# A nanobody against glucose-inhibited division protein B

A proline sits at the point where a short helix gives way to a loop on the surface of glucose-inhibited division protein B from Halomonadaceae. This protein is the target, and the starting nanobody (VHH) covers the proline and its neighbours while its third binding loop, CDR3, reaches along a nearby strand. All structures and outcomes here come from computational prediction, and nothing has been measured.

Target sequence: MRGSLMHLRHTRGVIGILVIALVACADDKPADVSLSVLATRQAAYSGKQVDTRGVVRTFETPRHYWIEDDDLNRVEVLPAERIAPYLGERVRVGGRFHYAPSEGRRLEVERIEVIDGTR

Starting binder sequence: QWQLVESGGGLVQAGGSLRLSCTASGFTISNYIMGWYRQTAGNEREWVAFINRRGVTNYADSVKGRFTISRDNAKNTVYLQMNSLKPEDTAVYYCAAFSPKLIDVSDEILYWGQGTPVTVSS

Here is the predicted structure of the unmutated complex.
């Protein structure tokens, strides 16, 4: 089960809060956004589900993976063992996006699709 | 029905070489990312090498420079050439196929082989 935050239904005396929580559906729907949007509006998307796309690349010092677009916008993708098979592929990835000044832009991967560049 | 069948494992002395093969039946590997994993007794499987549909390779740090993954789509086969073998390479080696249209990462590995044991004696 992903995320436990939606189960705030267990609290008593919060009937109005429960109704509000049910209406807060936009926070759980993935936002379909480009890497350039994530690079320029990173704080607005921190903590949210996103779908984005790019080419899987790796860097050795330290070893980590990211996706990048043609303008070299980047988001690190985690965990490494989950993304490692997709090195060199163009992918659509989905998951929870995080930004912190000391950590950068990171995506905890939950969904991966290889997307072919068809002509 | 689909299968991946590994072969080429066995007993070899340290410093020696083995070539593992993984042949698919029931599907064609040309549309899949292919990989090798290995498992030592009492441990989880660990990835060894991956090769994508265009031939881009990725290796675990412990095998870089010693192991080479390759694919022959016409023979529906993936290979792992293992050189300069060490006792630490002793494991059961598994072939895996990854779907390029995976919607949920919990199912990212579509097919596993049965495994082929490799023992490297000192």
């Amino acid at each position: 089960m992903r995320g436990s935050l939606m189960h705030l239904r267990h609290t008593r005396g919060v009937i109005g809060i429960l109704v509000i929580a049910l209406v807060a559906c936009a926070d759980d729907k993935p936002a379909d956004v480009s890497l350039s949007v994530l690079a320029t509006r990173q704080a607005a998307y921190s903590g949210k589900q996103v779908d984005t796309r790019g080419v899987v690349r790796t860097f050795e010092t330290p070893r980590h993976y990211w996706i990048e677009d043609d303008d070299l916008n980047r988001v690190e993708v985690l965990p490494a063992e989950r993304i490692a098979p997709y090195l060199g592929e163009r992918v659509r990835v989905g998951g929870r996006f995080h930004y912190a000044p000391s950590e950068g832009r990171r995506l905890e991967v939950e969904r991966i699709e290889v997307i072919d560049g068809t002509r | 029905q689909w299968q991946l069948v590994e072969s080429g494992g066995g007993l070899v002395q340290a410093g020696g070489s083995l070539r593992l093969s993984c042949t698919a039946s029931g599907f064609t590997i040309s549309n899949y990312i292919m990989g090798w994993y290995r498992q030592t007794a009492g441990n989880e499987r660990e990835w060894v090498a991956f090769i994508n549909r265009r031939g881009v390779t990725n290796y675990a740090d412990s095998v870089k420079g010693r192991f080479t993954i390759s694919r022959d789509n016409a023979k529906n086969t993936v290979y792992l050439q293992m050189n300069s073998l060490k006792p630490e390479d002793t494991a059961v080696y598994y072939c895996a196929a990854f779907s390029p249209k995976l919607i949920d990462v919990s199912d990212e590995i579509l097919y596993w082989g049965q495994g082929t044991p490799v023992t490297v004696s000192s």

Residues are numbered sequentially along each chain, not by an antibody scheme. In the starting model, binder Ile33, Phe50 and Phe98 gather around that proline, target Pro85. The binder's CDR2 follows the target from Ala84 to Glu89, and CDR3 meets target Glu110, Ile112 and Val114. Each trial mutates the working design, meaning the best design so far, and is compared with it.

## CDR2 at target Leu87, with the flanking CDR1 and CDR3 contacts

In trial 1, the V56I+N58F variant is compared with the starting design, and its predicted binding is far worse. Both original CDR2 residues rest against target Leu87. Binder Asn58 also hydrogen-bonds to target Arg63, Tyr65 and the backbone of Ala84. A phenylalanine ring is larger than the amide it replaces and cannot make those bonds, which may explain why the variant has no reliable placement on the target. This trial alone cannot separate the two mutations, and neither is kept.

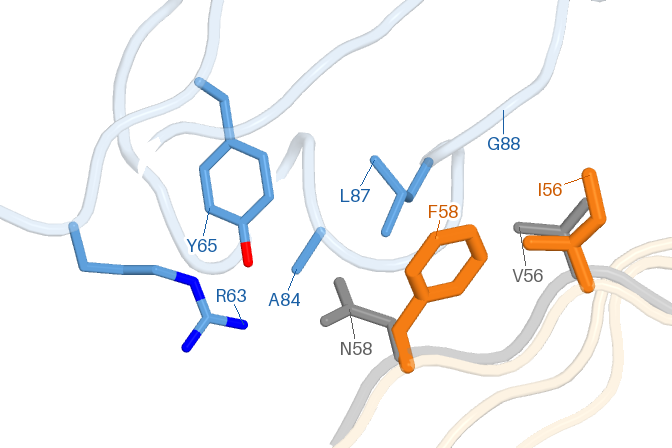
V56I+N58F is laid onto the earlier design's pose near target Arg63, Tyr65, Ala84 and Leu87, with old side chains gray, new ones orange and target residues blue. Dashes in these pictures mark polar contacts in a single prediction; the text counts only contacts that most of the models share.

Trial 2 models V105A and suggests essentially unchanged binding. Binder Val105, in CDR3, lies against target Arg82, Glu110 and Ile112 and shares a backbone hydrogen bond with Glu110. The smaller alanine only grazes Arg82 and Glu110, and elsewhere the salt bridge from binder Lys64 to target Glu60 disappears. These contacts apparently contribute little in this design. Val105 stays.

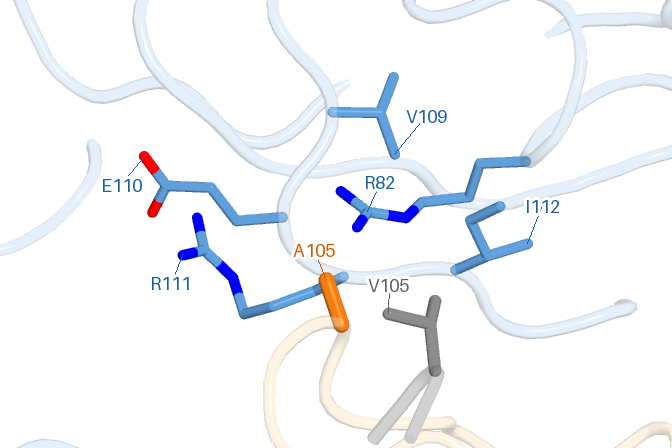
V105A is shown with target Arg82 and Val109 through Ile112.

Trial 3 is I33L, and the predicted grip on the target is looser than before. Binder Ile33, in CDR1, sits against target Pro85 and Tyr86, whereas the leucine variant cannot be positioned with confidence. The two side chains have the same size and similar hydrophobicity but branch at different carbons, so shape probably matters here. The working design retains Ile33.

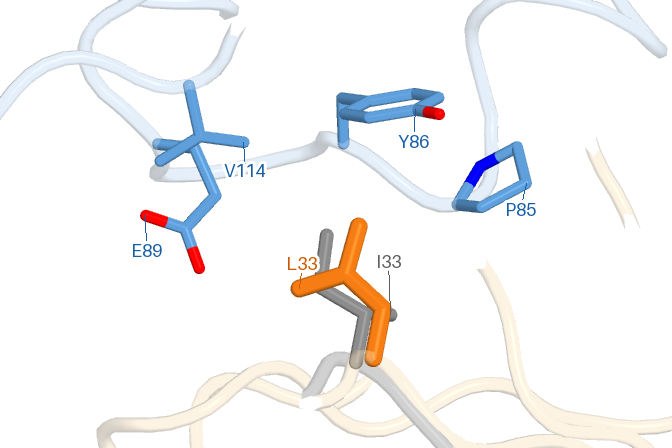
I33L is shown with target Pro85, Tyr86, Glu89 and Val114.

When V56T+E108G is introduced in trial 4, predicted binding holds about steady. Threonine puts a hydroxyl in place of a methyl on binder Val56, and the contact with target Leu87 becomes faint. In CDR3, binder Glu108 only brushes target Arg82, Pro85 and Tyr86, and glycine makes no lasting contact. Binder Lys64 also loses its salt bridge to target Glu60, and binder Val105 loses its packing and backbone bond with target Glu110. None of these seems essential, and the pair is not carried forward.

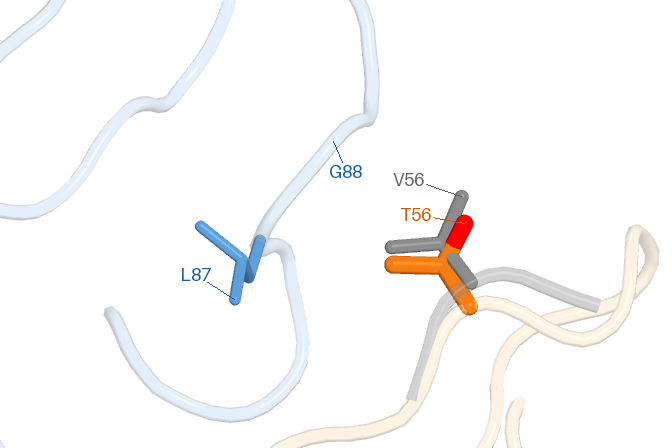
V56T is shown beside target Leu87 and Gly88.

Trial 5 sets V56I alone against the working design, and its computed binding is about equivalent. Isoleucine keeps the valine's contact with target Leu87 and extends to Gly88, while binder Val105 loses its backbone bond to target Glu110. Val56 stays. Since the extra carbon is tolerated, N58F becomes the likely cause of the large loss in trial 1.

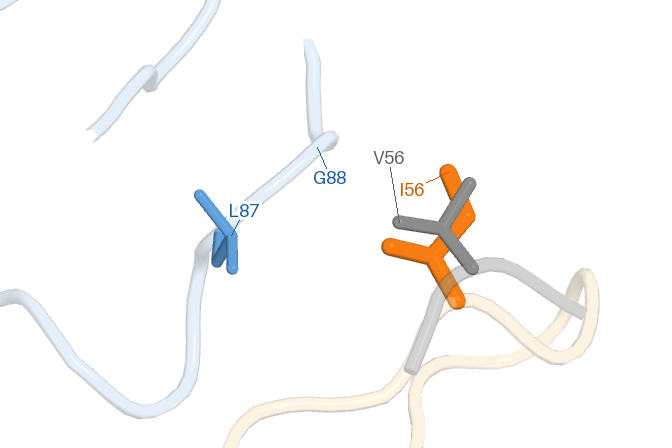
V56I is shown beside target Leu87 and Gly88.

## Binder positions 50 and 52 over the proline loop

Modelling N52E in trial 6 suggests far poorer binding. Binder Asn52, in CDR2, hydrogen-bonds to the backbone of target Leu87 and leans on target Glu89. With glutamate there, no dependable pose emerges. A plausible reason is that the longer side chain lacks the amide's hydrogen-bond donor and brings a negative charge next to Glu89. The mutation is dropped.

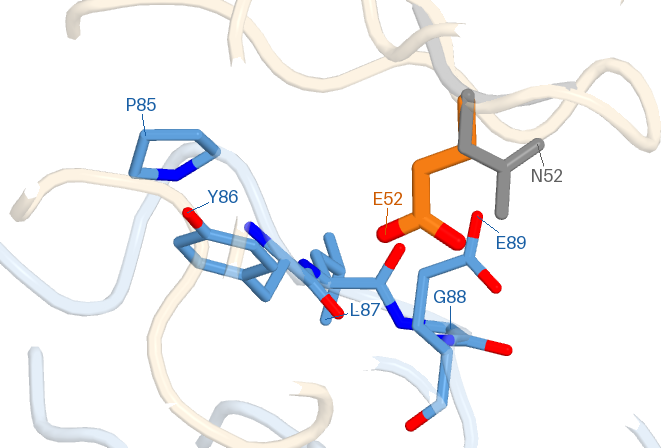
N52E is laid onto the earlier design's pose beside target Pro85 through Glu89.

Trial 7 is F50I, whose modelled grip is much looser than before. Binder Phe50, at the start of CDR2, covers target Ala84 and Pro85, but the placement of the isoleucine variant is uncertain. Aromatic faces often pack well against proline rings, and a smaller branched side chain may be unable to supply that surface despite being hydrophobic. Phe50 stays.

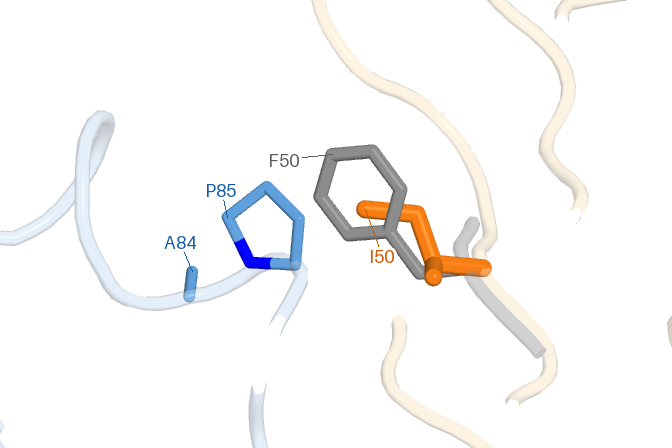
F50I is shown with target Ala84 and Pro85.

When F50W enters the working design in trial 8, predicted binding declines sharply. Tryptophan preserves the aromatic character that binder Phe50 presents to target Ala84 and Pro85, yet this variant also lacks a trustworthy pose. Taken with F50I, the result suggests a space closely matched to a phenyl ring, with too little room for an indole. F50W is set aside.

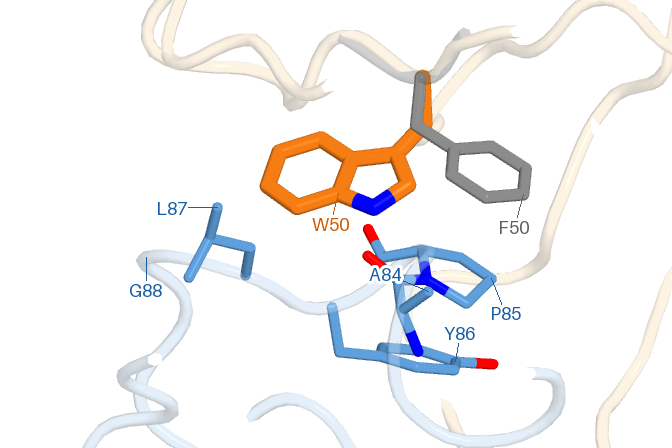
F50W is laid onto the earlier design's pose beside target Ala84 through Gly88.

## The target strand around Ile112 and the adjoining loop

In trial 9, P100K+V105Y is assessed against the working design, and its predicted binding is about the same. In CDR3, binder Lys100 keeps the backbone hydrogen bond that Pro100 makes to target Val114 but gives up the packing. Binder Tyr105 holds none of the valine's contacts with target Arg82, Glu110 and Ile112. Instead, binder Leu102 settles against Arg82 and binder Asp104 takes over the backbone bond to Glu110. The loop seems able to compensate by shifting. Neither mutation is kept.

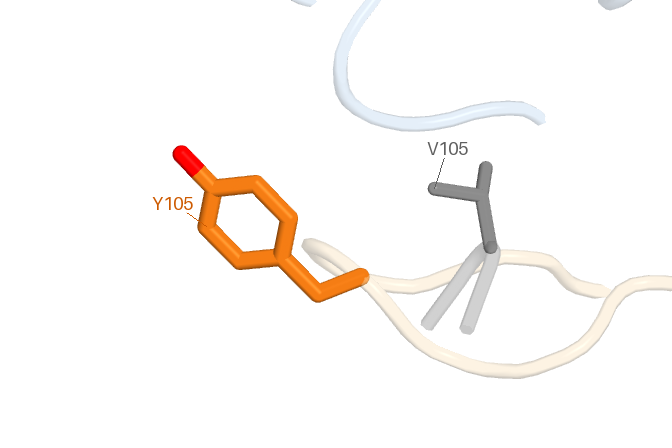
V105Y is shown with the old binder laid onto the new pose and no target residue close enough to draw.

Trial 10 models F50V+N52K and points to far poorer binding. The pair removes the binder's ring over target Ala84 and Pro85 along with the amide that bonds to the backbone of target Leu87, leaving no convincing pose. Lysine might seem a good partner for target Glu89, but any such attraction does not rescue this variant. The share of each mutation is unknown, and both are dropped.

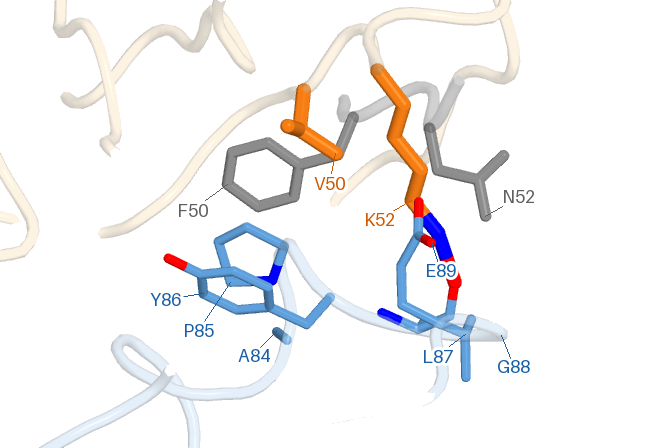
F50V+N52K is shown with target Ala84 through Glu89.

Trial 11 is P100L+I103V, and the predicted grip is tighter than before. Binder Leu100 keeps both the backbone hydrogen bond and the packing that proline has with target Val114. Binder Ile103 only skims target Glu110 and Arg111, and the valine skims Glu110 alone. These small differences do not explain the gain. Removing proline may let CDR3 lie more comfortably along the strand, but neither mutation is tested alone. Both pass into the working design.

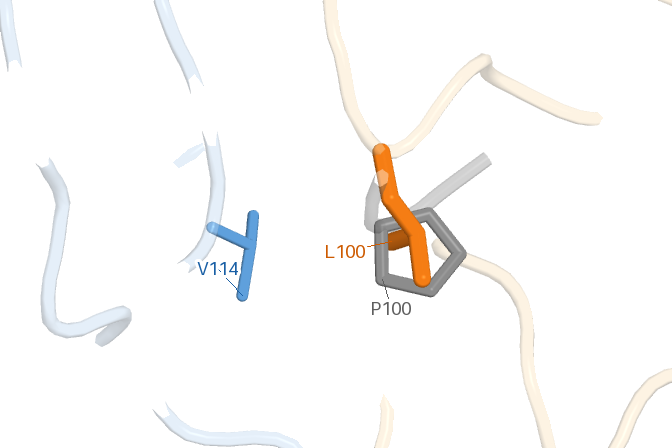
P100L is shown beside target Val114.

When N31D is introduced in trial 12, computed binding holds roughly steady. Neither asparagine nor aspartate at this CDR1 position keeps up any contact with the target, so the added charge presumably has no close partner. The binder retains Asn31.

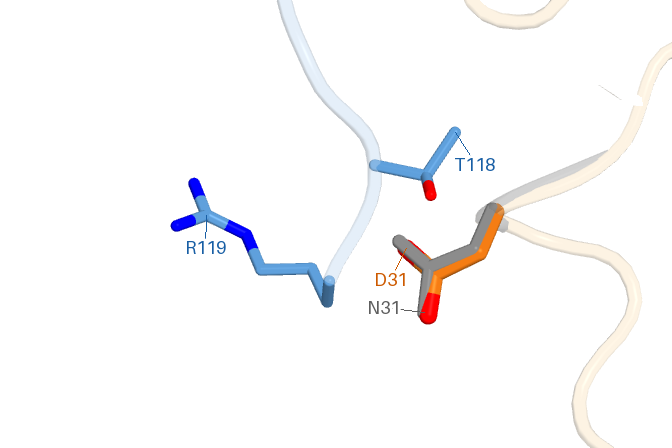
N31D is shown with target Thr118 and Arg119.

Trial 13 compares R53G+V105K with the working design, and its predicted binding is far worse. Binder Arg53, in CDR2, forms a salt bridge with target Glu89, and glycine leaves nothing in its place. Binder Val105 has no persistent contact in the current working design, and lysine there only grazes target Glu110. Loss of the salt bridge, perhaps with extra backbone freedom from glycine, is the likelier cause, although V105K cannot be excluded. The pair is discarded.

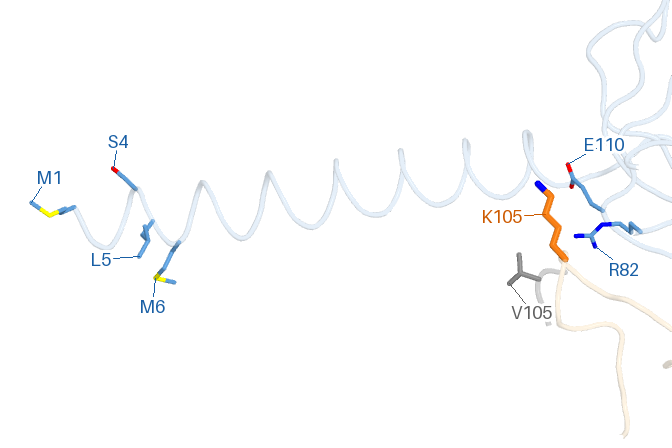
V105K is shown with target Arg82, Glu110 and the N-terminal residues Met1, Ser4, Leu5 and Met6.

## Contacts at target Pro85 and Ile112

Modelling I33F+F50S in trial 14 suggests much poorer binding. Binder Ile33 and Phe50 both meet target Pro85, with Ile33 also on Tyr86 and Phe50 on Ala84. The variant gains a ring at one position and loses one at the other, and its pose is unresolved. A ring at 33 apparently cannot stand in for the one at 50. Both original residues stay.

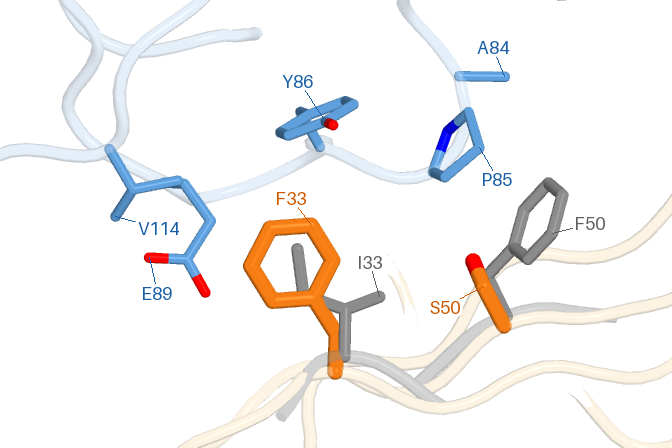
I33F+F50S is shown with target Ala84, Pro85, Tyr86, Glu89 and Val114.

Trial 15 is L102P, and the expected grip is not appreciably tighter or looser. Binder Leu102, in CDR3, lies against target Ile112 and shares a backbone hydrogen bond with it. Proline, which has no backbone NH, makes only glancing contact, and the bond from the backbone of binder Ser99 to target Tyr86 also goes. Meanwhile, binder Lys101 gains a salt bridge to target Glu113 and a hydrogen bond to the backbone of target Val114, which may offset the losses. The working design is unchanged.

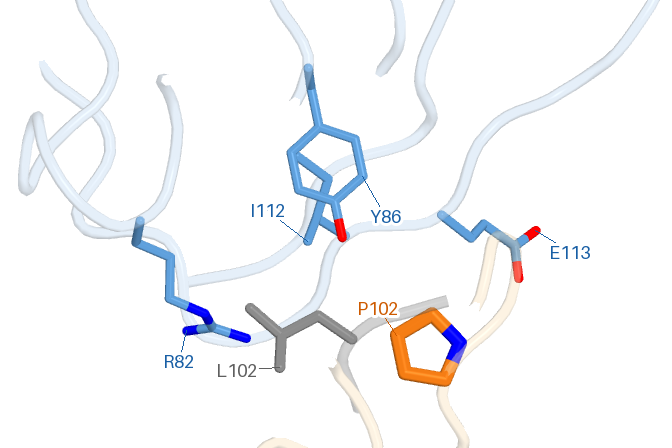
L102P is shown with target Arg82, Tyr86, Ile112 and Glu113.

When I33V+F50K is introduced in trial 16, predicted binding falls steeply. Valine shortens the binder side chain that meets target Pro85 and Tyr86, and lysine puts a flexible, charged chain where the ring covers target Ala84 and Pro85. The variant cannot be placed reliably. Disrupted nonpolar packing around the proline would fit the earlier trials at both positions. Neither mutation is kept.

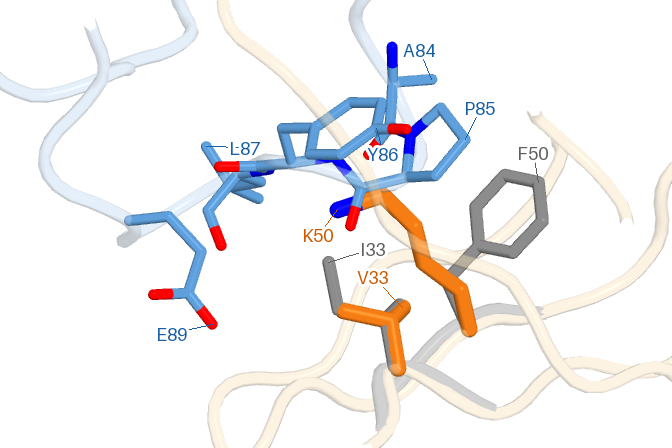
I33V+F50K is laid onto the earlier design's pose near target Ala84, Pro85, Tyr86, Leu87 and Glu89.

In trial 17, L102W is weighed against the working design, and its predicted binding is far better. Where binder Leu102 packs against target Ile112, tryptophan spreads across target Asp51, Arg92, Val93, Arg111, Ile112 and Glu113. Its broad indole probably suits a surface made of hydrophobic residues and the aliphatic stems of charged ones. The backbone bond to target Ile112 passes from binder position 102 to Val103. Binder Glu108 replaces Ser99 as a hydrogen-bond partner of target Tyr86, and binder Lys101 no longer rests on target Glu113. L102W joins the working design.

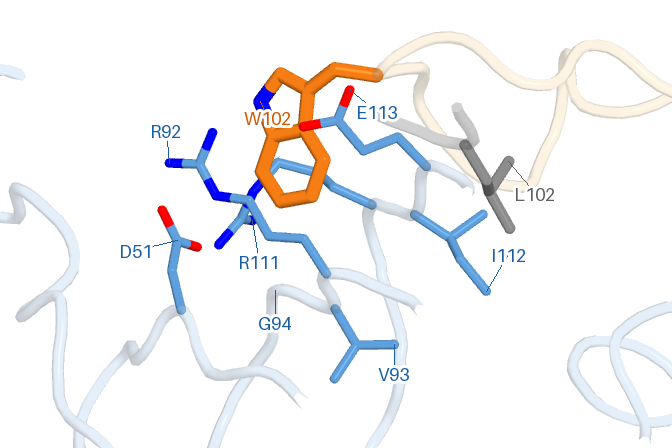
L102W is shown with the old binder laid onto the new pose, among target Asp51, Arg92 through Gly94 and Arg111 through Glu113.

## The whole interface

The best design overall is P100L+L102W+I103V. Its predicted binding is far better than that of the starting design, and its interface is modelled with confidence.

Final binder sequence: QWQLVESGGGLVQAGGSLRLSCTASGFTISNYIMGWYRQTAGNEREWVAFINRRGVTNYADSVKGRFTISRDNAKNTVYLQMNSLKPEDTAVYYCAAFSLKWVDVSDEILYWGQGTPVTVSS

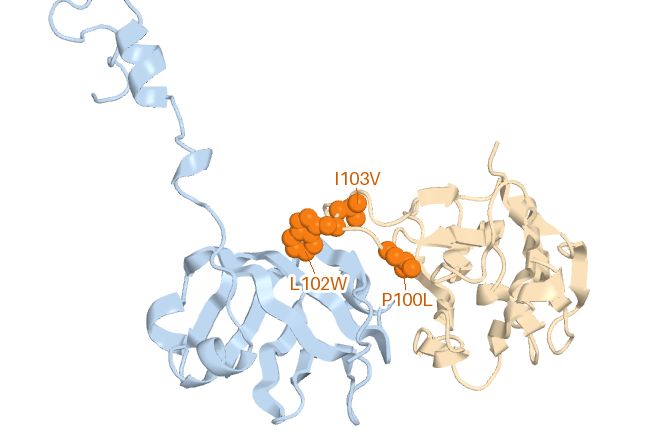
The final complex is shown with the target pale blue, the binder pale orange and the side chains changed by P100L+L102W+I103V as orange spheres.

Around target Pro85, the predictions favor closely fitted nonpolar side chains: binder Ile33 and Phe50, accompanied by the untested Trp47 and Phe98. Every variant that alters position 33 or 50 fares worse, even with conservative replacements. Along the rest of that target segment, they favor small amides at binder positions 52 and 58 to bond with the backbone, and positive charge facing target Glu89, supplied by binder Arg53 and the untested Arg54. Charged residues at 52, a ring at 58 and removal of Arg53 are best avoided, though much of that evidence comes from paired mutations.

Along target Glu110 to Val114, the predictions favor a CDR3 that pairs backbone to backbone with the strand, with binder Leu100 and Val103 taken together. Binder positions 31, 56, 105 and 108 tolerate some change without evident benefit. The clearest predicted gain comes from a large aromatic side chain, tryptophan, at binder position 102, where it reaches from target Ile112 across to Arg92 and Val93 on the neighbouring strand.